The binder covers a largely helical surface on a pentatricopeptide repeat-containing protein from Solanum, where aromatic and other hydrophobic side chains lie alongside a few polar and charged ones. A 63-residue minibinder meets this patch with two helices.

Target sequence: MEKRISRKARTAYASLISLHTNLQNKDEVFRIWKEMKSIFRKVNDIEYSCIISSLLKQGEFGEAMNLYSEWEAVSVTKDTRIANLILAAYIKPK

Starting binder: DSEMEQIIKFINKVLKNLEEMLKELKKKIKENGDDEEAKKELKEVKEAYKIYSIALKRIKAEQ

Co-folded model of the target and the binder:
């Protein structure tokens, strides 16, 4: 039960981040992210990808790279999927 | 440009991580020549290294 409730909550937060990304509400995206980090003991690669993609869509490269560094410090995953998001956004304009 | 300095630092960090992955995968394959998963991963890491190396060169050339 706790695992299923946690999964539904994570999906809800991801949906809220996507919604406010589409509304270009940068401050609300950050507020949702901080709340998410305070509630969950561990933030997964999917949630990091979600917030990083949101920041990149809003032109916040500095913050996206800061979150990448945060993810790298806690992640055991050794692939470049999240890094690819940042590079692609930098070299591909609008 | 502060943003350009940040992206260069980011790419260098990714390249360093890829170099460590290359070392680990080459060792793994040397210890077990039948590790087809490691061979596939090595190919993917080499391609990523090439992509990020090219990106670094292009961005530095803009300076």

All structures here, and all verdicts on binding, are computed rather than measured. Each design is made from and compared with the best so far, called the reference, which at first is the starting binder.

The first replacement, A55R in helix 2, leaves the predicted hold on the target far looser. The binder's Ala55 rests against target Leu87, and with arginine no reliable binding arrangement emerges. A long, charged side chain probably fits poorly against that hydrophobic neighbor.

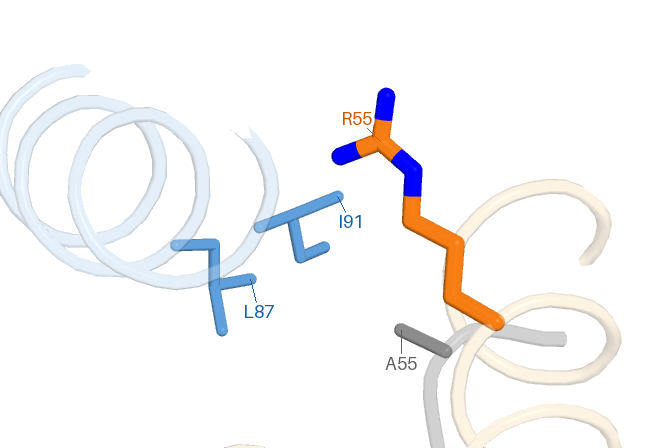
A55R near target Leu87 and Ile91, with the old side chain gray, the new one orange and target residues blue. The close-ups each come from a single predicted structure, whose polar contacts are dashed; the text follows the consensus of the predictions, so the two can differ.

For M4L/K13R in helix 1, the prediction is a gain. Binder position 4 only grazes target Tyr90, before and after. Arg13 keeps Lys13's salt bridge to target Glu72, but loses its packing against that residue and its hydrogen bond to target Ser69. These contacts don't explain the gain, and neither replacement can be credited alone. Both enter the reference.

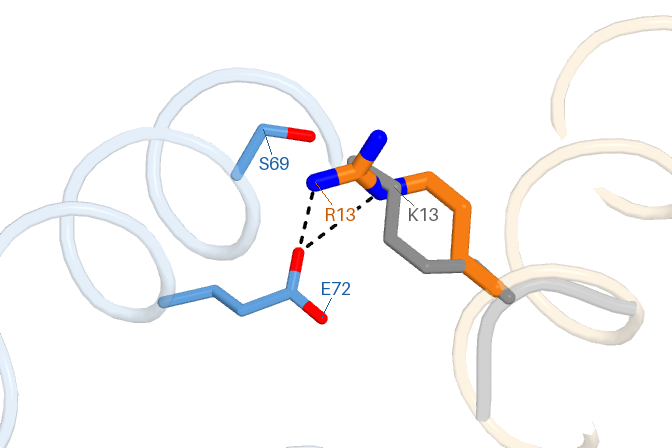
K13R beside target Ser69 and Glu72.

Following Q6F/I11T, modelled binding is greatly reduced. In the reference, helix 1 sets Gln6 against target Met65, while Ile11 brushes target Leu87. The new design cannot be placed with confidence, and either the added bulk at 6 or the added polarity at 11 could be responsible.

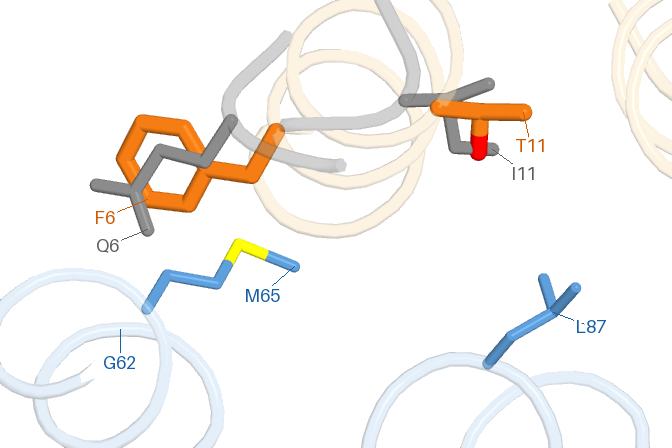
Q6F/I11T with target Gly62, Met65 and Leu87.

With Y52F, the binder is expected to bind far less strongly. Tyr52 in helix 2 lies against target Ala83 and Leu87, and hydrogen bonds to Asn84 and to the backbone of Ala83 and Asn84. Phenylalanine lacks only the hydroxyl, yet yields no dependable complex, suggesting that these bonds anchor the helix.

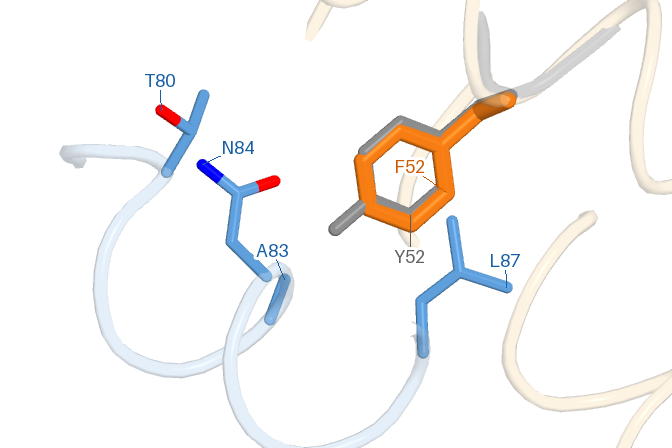
Y52F among target Thr80, Ala83, Asn84 and Leu87.

I51M, next door, leaves the computed hold about as it was. Ile51 skims target Leu87, and methionine skims both Leu87 and Asn84, while the binder's Glu3 loses contact with target Phe61. Position 51 seems peripheral, and the reference keeps isoleucine.

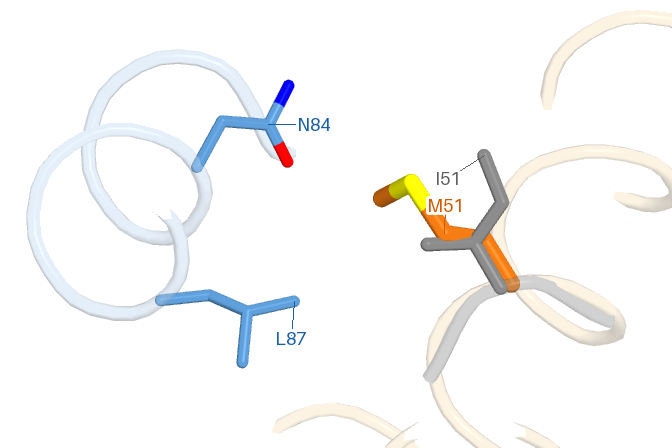
I51M near target Asn84 and Leu87.

The prediction for F10I/V14A is a large loss. Phe10 in helix 1 nestles among target Met65, Tyr68, Ala83 and Ile86, and the binder's Val14 also meets Tyr68. The design has no clear placement. Shrinking both side chains may leave the hydrophobic interface underfilled, though this pair cannot separate their effects.

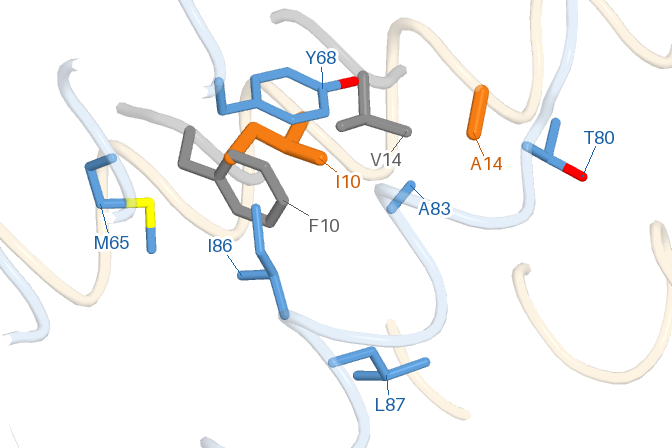
F10I/V14A with target Met65, Tyr68, Ala83 and Ile86.

After V14A alone, predicted binding falls sharply, with no trustworthy complex. Alanine is probably too short to supply valine's contact with target Tyr68. Since this replacement is so damaging by itself, the preceding design says little about isoleucine at 10.

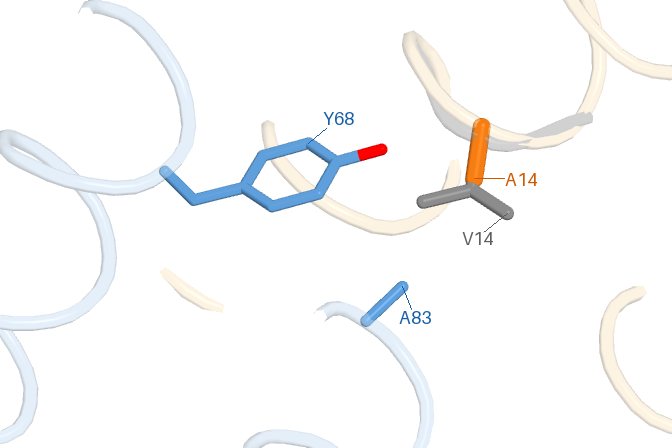
V14A laid onto the reference pose, near target Tyr68 and Ala83.

Given F10P/I11E, the binder is predicted to bind much more weakly. Phe10's hydrophobic contacts and Ile11's light touch on target Leu87 give way to an uncertain arrangement. Proline tends to break helices and glutamate puts charge near a nonpolar surface, so either could contribute.

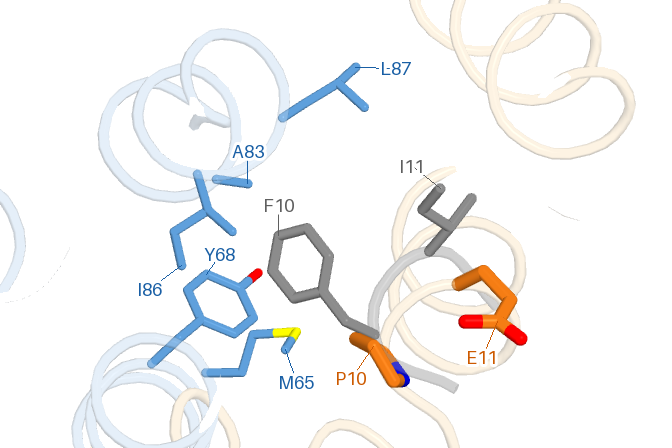
F10P/I11E laid onto the reference pose, near target Met65, Tyr68, Ile86 and Leu87.

F10Y makes the modelled grip far looser. The ring remains and only a hydroxyl is added, but the binder no longer settles convincingly on the target. The pocket formed by target Met65, Tyr68, Ala83 and Ile86 may lack either room or a hydrogen-bond partner for that polar tip.

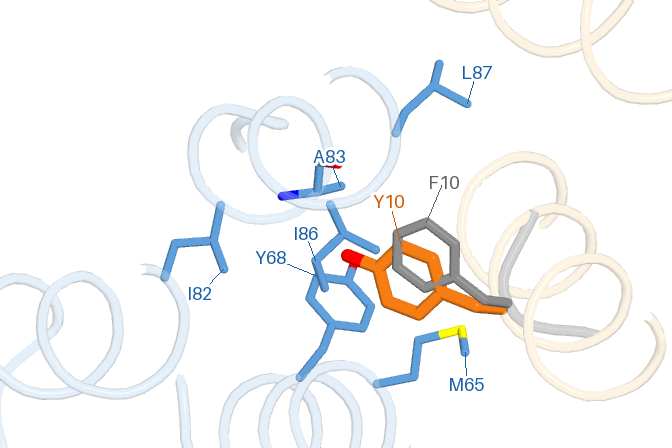
F10Y laid onto the reference pose, among target Met65, Tyr68, Ile82, Ala83 and Ile86.

For I59F in helix 2, the computed verdict is a loss. Phenylalanine lies against target Tyr90 as isoleucine does, but the binder's Glu3 loses its contact with target Phe61. The larger ring may shift how this end of the binder sits.

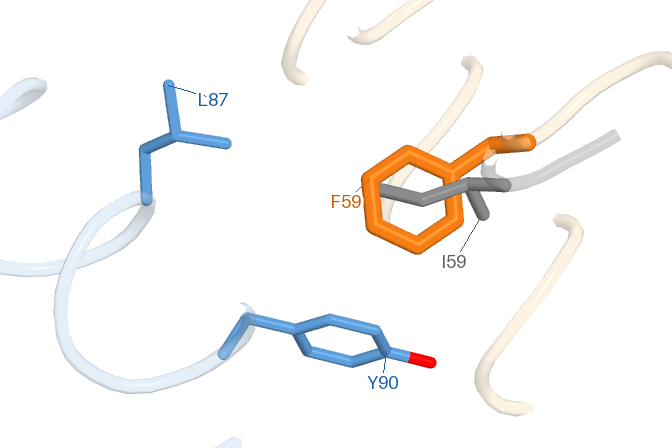
I59F beside target Leu87 and Tyr90.

Following F10M, predicted binding is enhanced. Methionine keeps the contacts with target Met65, Tyr68, Ala83 and Ile86, and its flexible, nonpolar chain may follow their contours better than a rigid ring. Elsewhere, binder Glu62 gains a hydrogen bond to target Tyr90, while binder Asn17 loses one to target Glu72. F10M joins M4L/K13R in the reference.

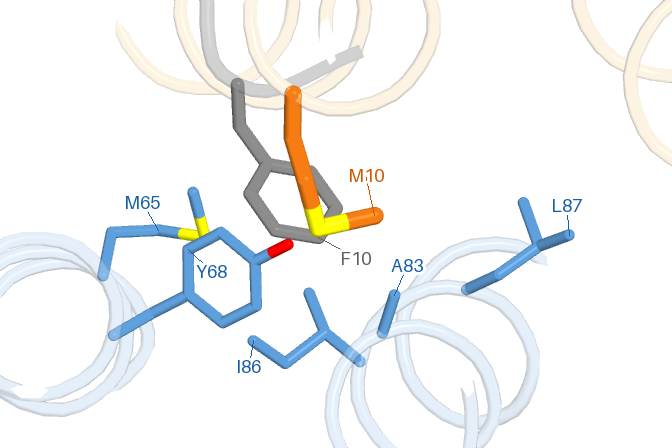
F10M among target Met65, Tyr68, Ala83 and Ile86.

If this new reference takes Y52F, it is expected to bind far less strongly. This time the ring has a definite place against target Thr80, Ala83, Asn84 and Leu87, but tyrosine's hydrogen bonds are gone, as is the one from binder Glu62 to target Tyr90. Packing alone apparently cannot make up for the hydroxyl.

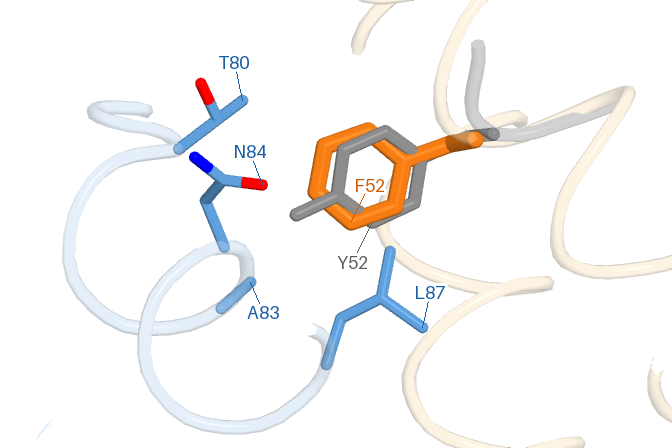
Y52F with target Thr80, Ala83, Asn84 and Leu87.

E20K leaves the predicted hold essentially unchanged. Neither glutamate nor lysine at this helix 1 position makes lasting contact with the target here, which may be why reversing the charge matters so little. The reference keeps Glu20.

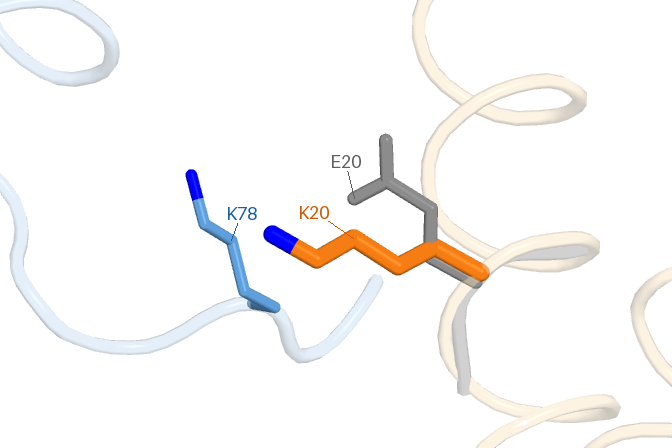
E20K near target Lys78.

The modelled result for Y52R is a large loss, with no credible bound arrangement. Arginine can donate hydrogen bonds, but its charged, flexible chain probably cannot reproduce the way tyrosine covers target Leu87 while bonding to Ala83 and Asn84.

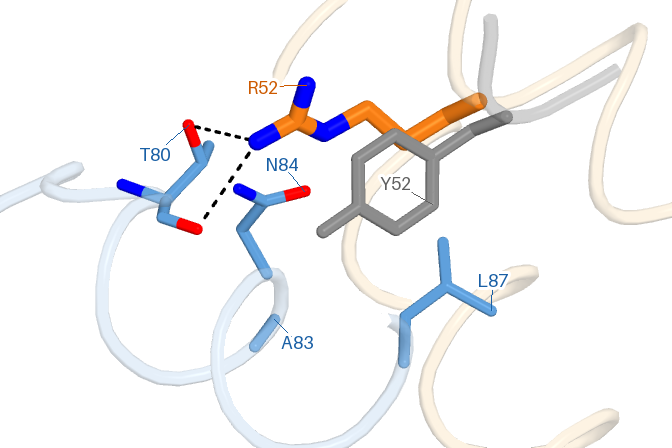
Y52R among target Thr80, Ala83, Asn84 and Leu87.

After M10V/I59W, computed binding drops steeply, and the binder's placement becomes uncertain. Valine may be too short for the pocket Met10 fills, while tryptophan may crowd the spot where Ile59 meets target Tyr90. Crowding would agree with I59F, but the two effects are not separated.

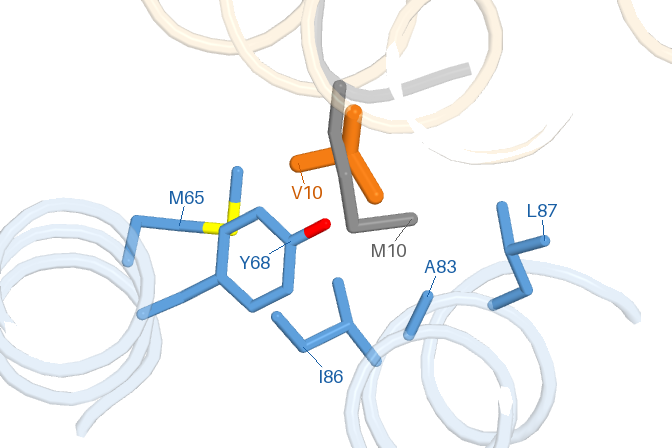
M10V with target Met65, Tyr68, Ala83 and Ile86.

With M10Y/E62N, the binder is predicted to bind much less strongly. The replacements alter Met10's pocket contact and the helix 2 residue that hydrogen bonds to target Tyr90, and no reliable complex results. F10Y makes tyrosine the likelier cause, though E62N is untested alone.

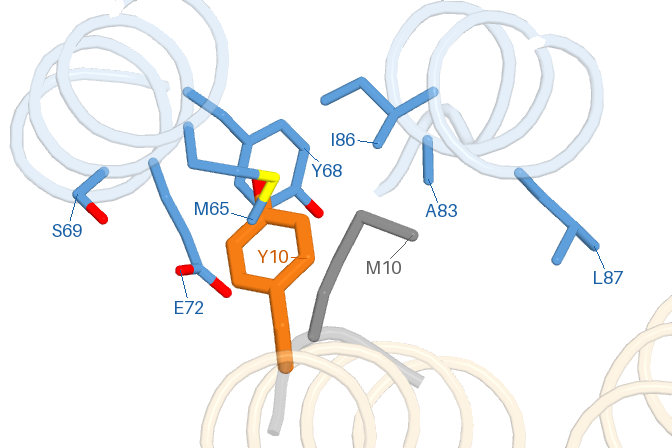
M10Y laid onto the reference pose, near target Met65, Tyr68, Ala83 and Ile86.

I7P/L18V leaves the expected hold far looser. In the reference, Ile7 contacts target Phe61, Ile86 and Tyr90, whereas Leu18 hardly reaches target Thr80. The new design finds no convincing fit. Proline plausibly costs both packing and the regular shape of helix 1, although L18V may contribute.

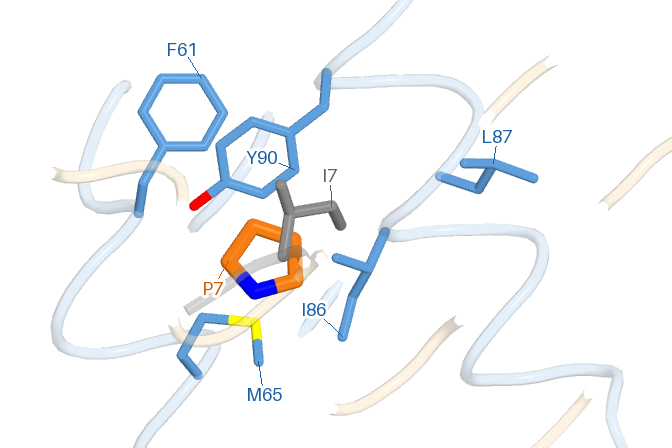
I7P near target Phe61, Ile86 and Tyr90.

The prediction for E3D/A48Q is a gain. Asp3 in helix 1 keeps Glu3's contact with target Phe61. In helix 2, Ala48 has no lasting target contact, but the longer, polar Gln48 hydrogen bonds to target Thr80 and Asn84. Those bonds offer a plausible explanation, though neither replacement is tested alone. Both are kept.

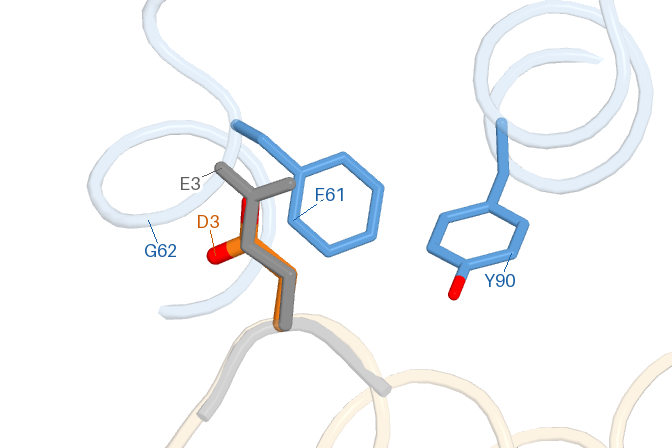
E3D near target Phe61, Gly62 and Tyr90.

The best design overall therefore carries E3D/M4L/F10M/K13R/A48Q. It is predicted to bind far better than the starting binder, and its interface is modelled with confidence.

Final binder: DSDLEQIIKMINRVLKNLEEMLKELKKKIKENGDDEEAKKELKEVKEQYKIYSIALKRIKAEQ

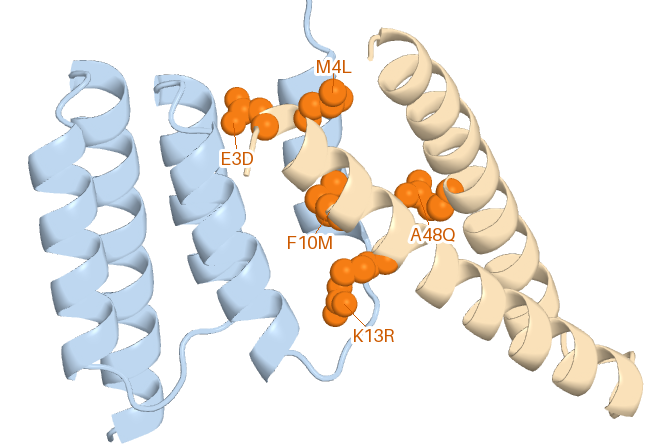
The final complex, with the target pale blue, the binder pale orange and side chains that differ from the start as orange spheres.

Against this target, the predictions favor closely fitted hydrophobic side chains beside a few well-placed polar groups. Binder position 10 needs a nonpolar residue for the pocket of target Met65, Tyr68, Ala83 and Ile86, with methionine preferred to phenylalanine. Position 52 needs tyrosine, whose ring covers target Leu87 while its hydroxyl bonds to Ala83 and Asn84. Around them, the predictions favor keeping binder Ile7 and Ile59 against target Tyr90, and a small Ala55 against Leu87. Binder Val14 is also worth keeping, although it is not among the final design's main contacts.

The favored polar contacts join binder Arg13 to target Glu72, and binder Gln48 to target Thr80 and Asn84, though each residue arrives with a second replacement. Binder Glu20 also forms a salt bridge with target Lys78 in the final model. The changes to avoid are adding a hydroxyl at 10, removing the one at 52, shrinking 14, and placing arginine at 52 or 55 or an aromatic ring at 59. Proline within helix 1 is probably best avoided too.